The target is a bacterial protein containing a DUF1653 domain, and the sequence used here may be just that domain. The binding site lies mostly on its beta strands, with a short loop and a little of a helix at the margins.

Target: MIGGTYRHFKGNLYKVLAVAKHSETEARMVVYQKLYGEQDVWVRPYDMFLDMKETPEGFVKRFQLIQEI

Starting minibinder, 92 residues: GLRVRVLMARTDEGRPGLLVYKPDGTVIVAVLSPADRPDAMSDDELRRFLLRGLRRGLAPVLPRPVTIERVEVRRTDLGFDVEIFSRPAANQ

Structure prediction before any mutation:
């Protein structure tokens, strides 16, 4: 996971930089960076990074690992 | 003192966040109020803001209890370098 390149179901690429802990809730958070545009850094809850997205063709991973470090 | 690297980030909801990198490589995320603008604060405001945030979010997760007394902050391209000055917590 950490260091891996992921494709979002809409096609854009991201790199996971770290798994962090939320300072108030202690929940795991995924730190990831856009590999396009301004290349800004984002965070979301761990389980929401790994969730499935419903599409007309069925369920797909929201982020699909395509390259390990 | 203890040195941490802080990077600015965003949540999915668009809230600002700070990523606090501890020297051991672990990372803490502080999700901020939408009104918090660390990149726009004066040096005094930023120092107080970070001191309050680190007392709340970092001190409880350190391996030994400490009281954070003050911080020194240097602005960087990606956020802040912070040096933390602390003392052992009151008698245990």
């Amino acid at each position: 996971m950490i260091g891996g390149t992921y494709r979002h179901f809409k096609g854009n690429l991201y790199k996971v930089l770290a798994v962090a802990k939320h300072s108030e809730t202690e929940a795991r958070m995924v730190v990831y960076q856009k590999l396009y545009g301004e290349q800004d850094v984002w965070v979301r809850p761990y389980d929401m990074f790994l969730d499935m997205k419903e599409t007309p063709e069925g369920f797909v991973k929201r982020f699909q690992l395509i390259q390990e470090i | 003192g203890l040195r941490v690297r802080v990077l600015m980030a965003r949540t999915d909801e668009g809230r600002p966040g700070l990523l606090v990198y501890k020297p051991d490589g672990t990372v803490i995320v502080a999700v901020l109020s939408p009104a918090d603008r660390p990149d726009a604060m004066s040096d005094d405001e930023l120092r107080r803001f970070l001191l309050r945030g680190l007392r709340r979010g970092l001190a409880p997760v350190l391996p030994r209890p400490v009281t954070i007394e003050r911080v020194e902050v240097r602005r960087t391209d990606l956020g802040f370098d912070v040096e933390i000055f602390s003392r052992p917590a009151a008698n245990q």

All structures and binding effects below are computed predictions, so experiments could show something different.

The starting binder pairs its backbone with two stretches of the target. On binder strand 1, Arg10 hydrogen bonds to the backbone of target Val41 and Val43, flanked by Ala9 and Thr11. On binder strand 3, Val27 and Val29 pair with the stretch from target Lys21 to Ser23. Binder Leu19 and Val29 also cover a nonpolar patch formed by target Met29, Val31 and Val43. Each step is made on, and compared with, the best design so far, which I call the reference.

Step 1 is Y21E/V61H. Neither binder Tyr21, on strand 2, nor Val61, in a loop, keeps a consistent contact with the target. Predicted binding is greatly improved, and this becomes the reference. His61 hydrogen bonds to the backbone of target Ser23 and rests against Ser23 and Glu26, while Glu21 stays out of contact. Binder Asp12 also trades its hydrogen bond to target Tyr32 for a backbone one with Val43. The histidine looks like the more direct contributor, but the two substitutions are not tested separately.

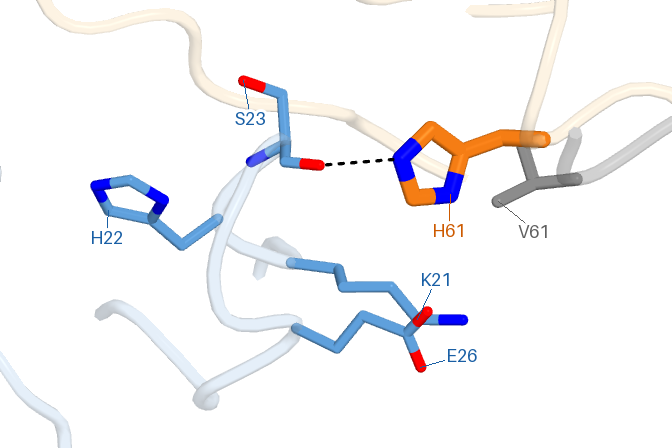
V61H beside target Lys21, His22, Ser23 and Glu26, with the old side chain in gray, the new one in orange and target residues in blue. Here and below, any dashes link polar atoms that lie close in one sampled model; the discussion ignores those that don't recur across predictions.

Step 2, R10V/V29H, changes both paired strands. Binder Arg10 lies against target Trp42, and Val29 against target Met29 and Val43. Predicted binding is reduced, so the reference stays. The new residues keep the same backbone bonds and packing partners, which leaves no obvious explanation in the contacts. A polar imidazole may sit poorly on the nonpolar patch, though losing the arginine could also matter.

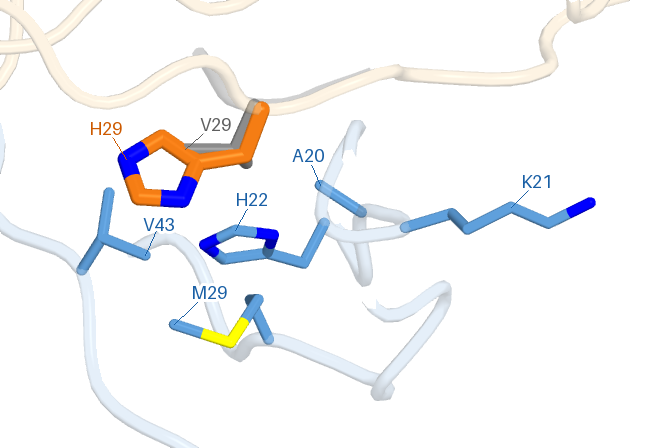
V29H with target Ala20, Lys21, His22, Met29 and Val43.

Step 3 makes V29T alone, swapping a methyl for a hydroxyl on the valine that meets target Met29 and Val43. The result is a large reduction in predicted binding, and the binder can no longer be placed reliably on the target. Threonine has nearly the shape of valine, so the likely cost is burying a hydroxyl among side chains that cannot satisfy it.

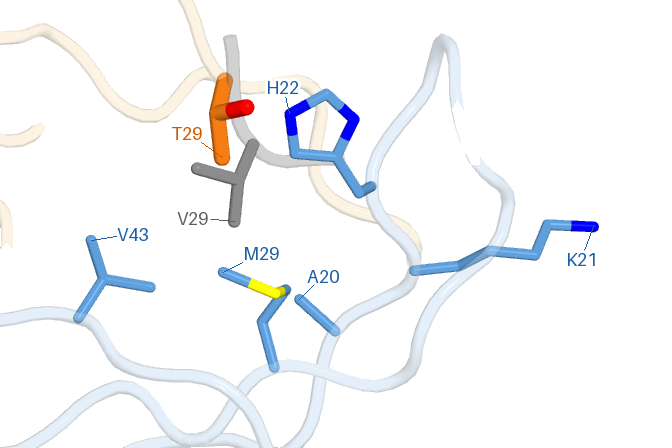
V29T near target Met29, Val43 and the stretch from Ala20 to His22.

In step 4, M8P/V29A shortens that same valine and replaces binder Met8, a strand 1 residue that only grazes target Val41. Predicted binding is sharply reduced. Ala29 keeps its backbone pairing but no longer reaches target Met29 or Val43, and binder Thr11 also comes off Val43. Proline lacks an amide hydrogen and may distort strand 1, although this pair alone cannot assign the loss to either substitution.

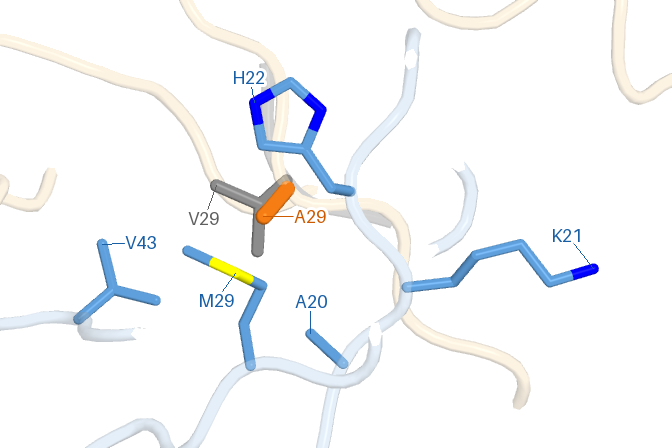
V29A with target Ala20, Lys21, His22, Met29 and Val43.

Step 5 is L19P/V27L. Binder Leu19, on strand 2, touches target Val31, while Val27 sits on target Ala20 and pairs with Lys21. This variant has greatly reduced predicted binding. The binder shifts on the target, leaving Pro19 hydrogen bonded to target Ser23 and Leu27 just brushing Ala18, and binder Thr11 and Val29 both lose target Val43. A proline disturbing the binder's sheet is a plausible cause, with the larger leucine possibly adding to it.

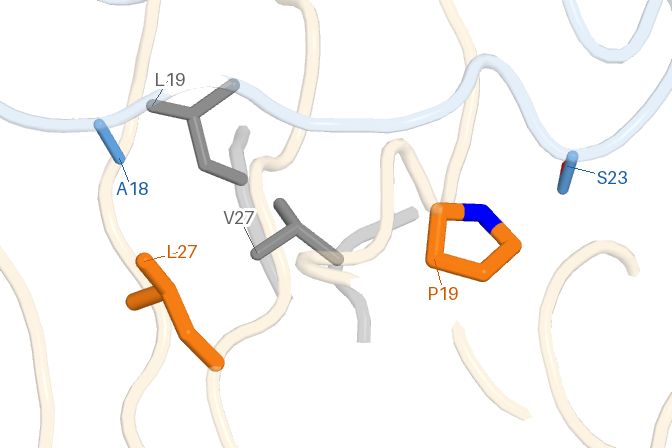
L19P/V27L near target Ala18 and Ser23, with the old binder overlaid on the new pose.

Step 6, A9L/R10Q, alters neighbors on strand 1 that lie against target Val41 and Trp42, respectively. Predicted binding is reduced by a wide margin. Locally the interface looks fuller, as Leu9 reaches target Val31, Val41 and Val43 and Gln10 hydrogen bonds to Asp40. However, binder Asp12 loses its backbone bond to target Val43, Ile28 leaves target Lys21, and Val29 leaves target Met29. My guess is that the added bulk props the surfaces apart elsewhere.

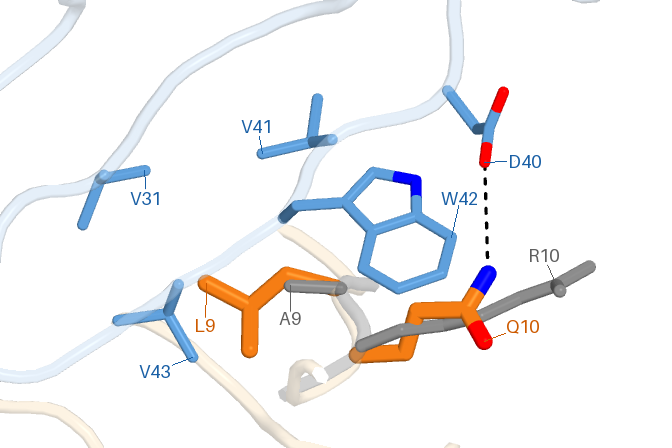
A9L/R10Q with target Val31, Asp40, Val41, Trp42 and Val43.

Step 7 is A30I, at a strand 3 position in marginal contact with target Ser23. Predicted binding is improved, and Ile30 joins the reference. The isoleucine has no more than the same glancing contact, so the interface does not explain the gain. Beta-branched residues favor strands, and this one may steady the segment that pairs with the target.

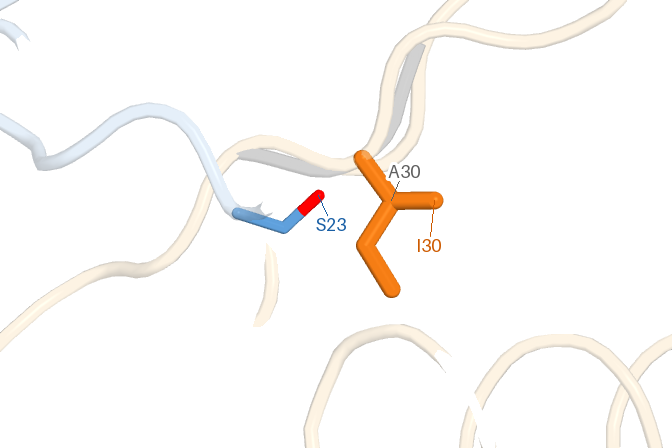
A30I next to target Ser23.

Step 8, I30V, trims a carbon from that side chain at the fringe of target Ser23. Predicted binding is reduced, and Ile30 stays. Valine skims Ser23 just as isoleucine does. Since both are beta-branched, strand preference is probably not the whole story, and nonpolar bulk may help packing within the binder.

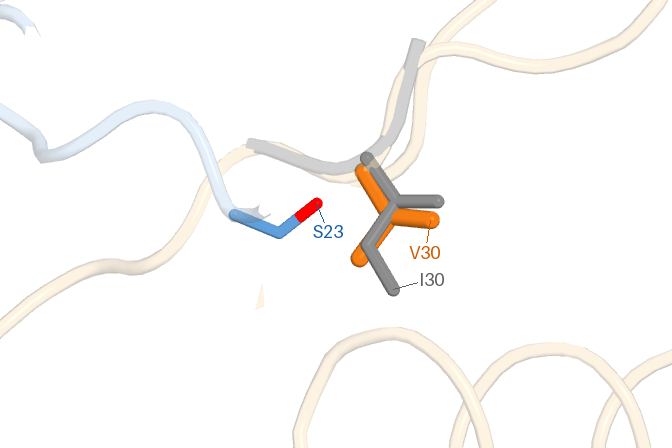
I30V next to target Ser23.

Step 9 replaces the same lightly touching isoleucine with a charged residue, I30E. Here predicted binding is strongly reduced. That happens even though Glu30 hydrogen bonds to target Ser23 and binder Asp12 gains a salt bridge with target Arg44. Taken together, the variants suggest that a sizeable hydrophobic residue at position 30 is worth more than an added polar contact.

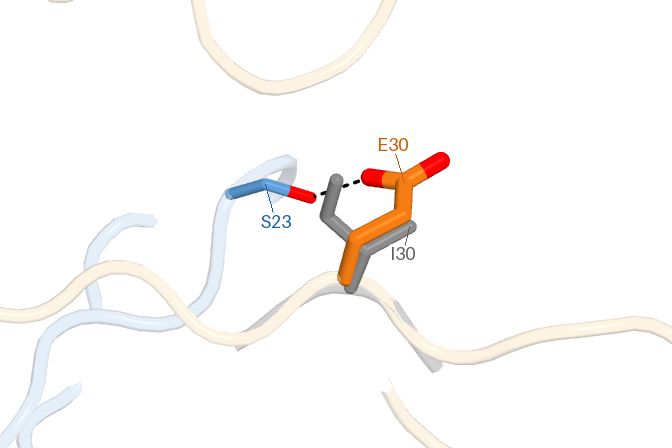
I30E next to target Ser23.

Step 10 is A9E/H61E. Binder Ala9 rests on target Val41, and His61 engages target Ser23 and Glu26. Predicted binding is greatly reduced, with no dependable bound arrangement from which to read contacts. Either glutamate could be responsible: one would bring charge onto a nonpolar surface, and the other would sit near the like charge of target Glu26.

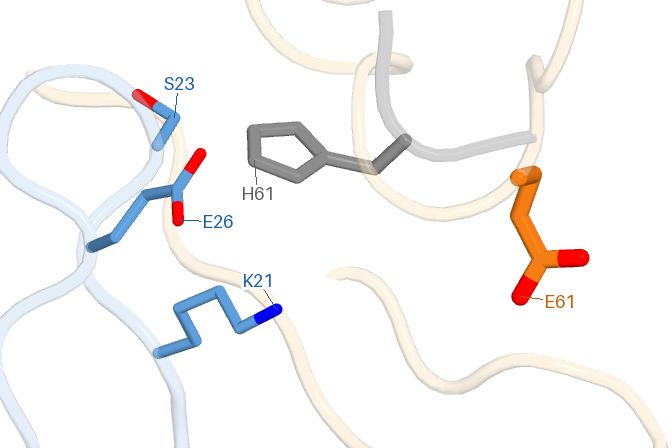
H61E overlaid on the earlier design's pose, with target Lys21, Ser23 and Glu26.

Step 11 is D12H/G17A. Binder Asp12, in the loop after strand 1, bonds to the backbone of target Val43 and leans on Arg44, whereas Gly17 on strand 2 has no lasting target contact. The pair improves predicted binding, and both substitutions are carried forward. His12 keeps those contacts and extends to target Met48, and binder Val29 now also touches target Lys21. Ala17 remains off the interface. The ring may offer a broader packing surface, or replacing glycine may stiffen the strand.

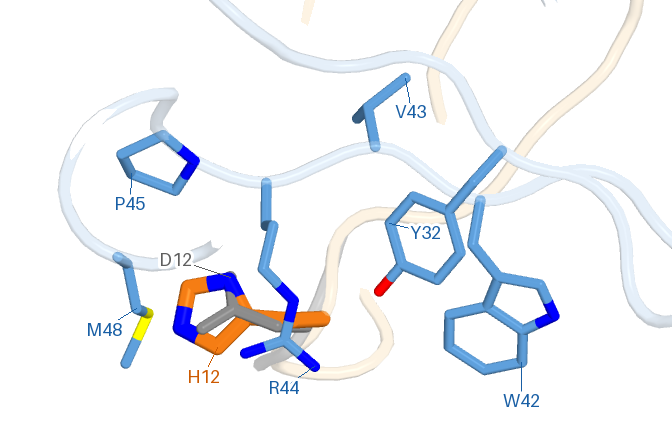
D12H with target Tyr32, Trp42, Val43, Arg44, Pro45 and Met48.

Step 12, M8L/G57Y, involves two peripheral binder residues: Met8 hardly reaches target Val41, and Gly57, in the helix, hardly reaches Ser23. Predicted binding is essentially unchanged, and the reference is kept. Tyr57 settles against target Ser23 and Glu24, Leu8 stays peripheral, and binder Leu19 loses a contact it has with target Val43 in the reference. The gain and loss may cancel, or neither may count for much.

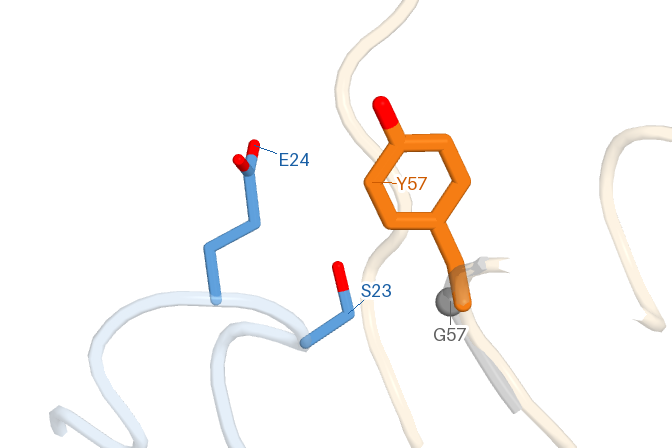
G57Y beside target Ser23 and Glu24.

Step 13 is H12D/L19A. Binder His12 lies against target Arg44 and Met48, and Leu19 against target Val31 and Val43. Predicted binding comes out about the same, so neither substitution is adopted. Asp12 gives up Met48 and the backbone bond to Val43, but hydrogen bonds to target Tyr32 and forms a salt bridge with Arg44. Ala19 retains only Val31. Position 12 seems to have two workable ways of meeting the target, though its polar contacts could be masking a cost at position 19.

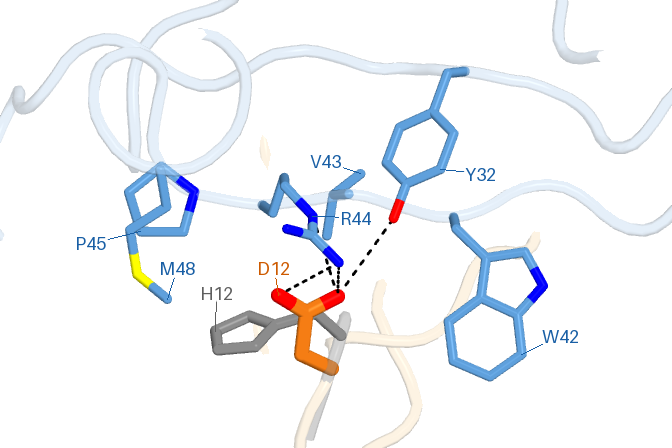
H12D with target Tyr32, Val43, Arg44 and Met48 among the surrounding residues.

Step 14 introduces two aromatics, R10Y/I28Y. Binder Arg10 lies along target Trp42, and Ile28, on strand 3, touches target Lys21 and Ser23. Predicted binding is reduced. Tyr10 preserves the arginine's contacts, but Tyr28 keeps only Lys21, and binder His61 no longer packs against Ser23. That suggests crowding near the target loop, without ruling out a cost at position 10.

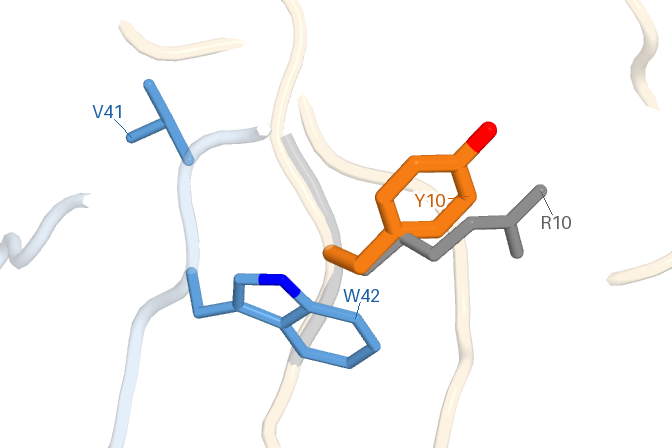
R10Y beside target Val41 and Trp42.

Step 15 makes V29A by itself, removing the methyls of a valine that now touches target Lys21, Met29 and Val43. This leaves predicted binding about unchanged, and Val29 stays in the reference. Alanine loses the packing but retains the hydrogen bonds to target Lys21 and Ser23. Filling this space therefore seems less important than keeping it nonpolar and the backbone paired. It also makes proline the likelier culprit in step 4, although the reference has changed since then.

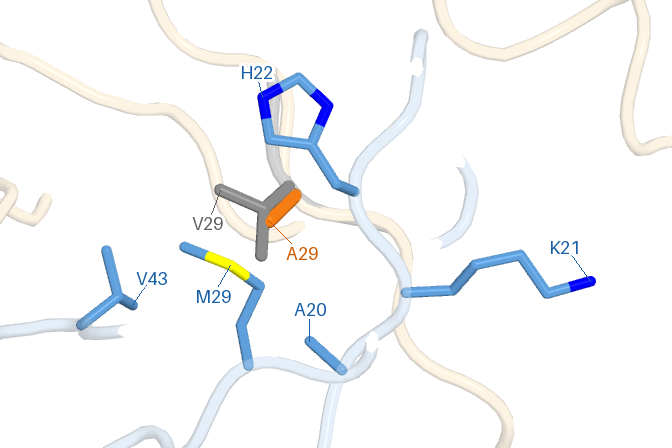
V29A near target Met29, Val43 and the stretch from Ala20 to His22.

Step 16, H12M/V29R, replaces the histidine next to target Arg44 and Met48 and the valine over the nonpolar patch. Predicted binding is heavily reduced, and no convincing complex emerges. A long, charged arginine facing target Met29 and Val43 is the probable problem, in line with the threonine result, but the methionine's share is unknown.

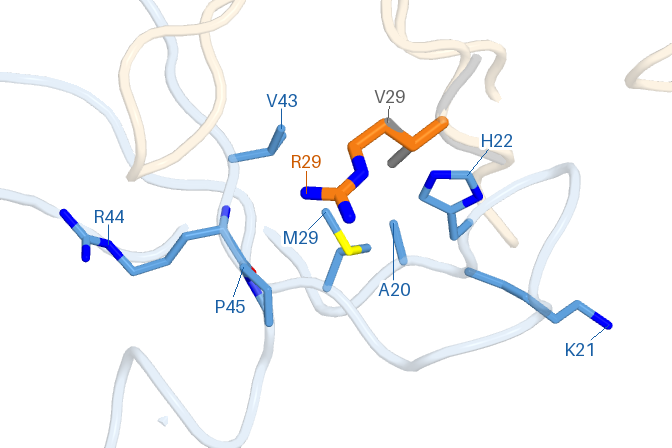
V29R overlaid on the earlier design's pose, with target Lys21, Met29, Val43, Arg44 and their neighbors.

Step 17 is I28V, shortening the binder side chain that spans target Lys21 and Ser23. There is no appreciable change in predicted binding, and Ile28 is retained. Val28 keeps Ser23 and lets go of Lys21, the reverse of the tyrosine in step 14. The Lys21 contact appears to be dispensable at this position.

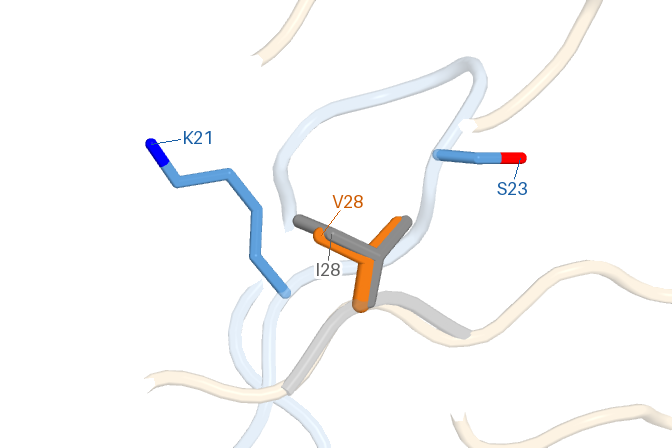
I28V beside target Lys21 and Ser23.

Step 18, A9N/V29S, puts small polar residues where binder Ala9 meets target Val41 and Val29 meets target Lys21, Met29 and Val43. Predicted binding is greatly reduced, and the binder's placement becomes uncertain. Because alanine is tolerated at position 29, serine's small size is an unlikely cause. Burying its hydroxyl, the amide of Asn9, or both fits better.

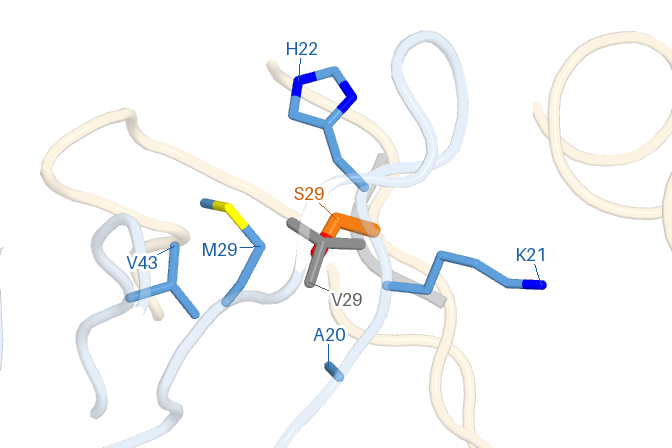
V29S overlaid on the earlier design's pose, with target Ala20, Lys21, His22, Met29 and Val43.

The best design overall is the reference from step 11, which carries D12H/G17A/Y21E/A30I/V61H. Its predicted binding is greatly improved over the start, and its interface is modelled with confidence.

Final sequence: GLRVRVLMARTHEGRPALLVEKPDGTVIVIVLSPADRPDAMSDDELRRFLLRGLRRGLAPHLPRPVTIERVEVRRTDLGFDVEIFSRPAANQ

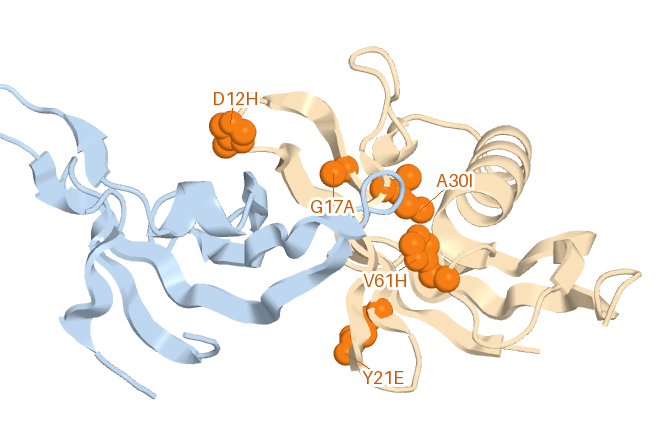
The whole final complex, with the target in pale blue, the binder in pale orange and the side chains that differ from the start as orange spheres.

For this target, the predictions favor a binder that pairs its backbone on both sides of the nonpolar patch: positions 10 and 12 with target Val41 and Val43, and positions 27 and 29 with target Lys21 and Ser23. Binder position 29 does best small and nonpolar, as valine or alanine. Ala9 and Arg10 are the safest choices against target Val41 and Trp42, though they are only ever replaced in pairs of substitutions. Position 28 accepts isoleucine or valine, and position 30 prefers isoleucine despite scarcely meeting the target.

Polar residues are favored around the rim, where binder His61 meets target Ser23 and Glu26, His12 meets target Arg44 and Met48, and Arg56 forms a salt bridge with target Glu24. The predictions argue against polar or charged side chains facing the central patch, glutamate at position 30, proline in the strands, and probably extra bulk at positions 9 and 28.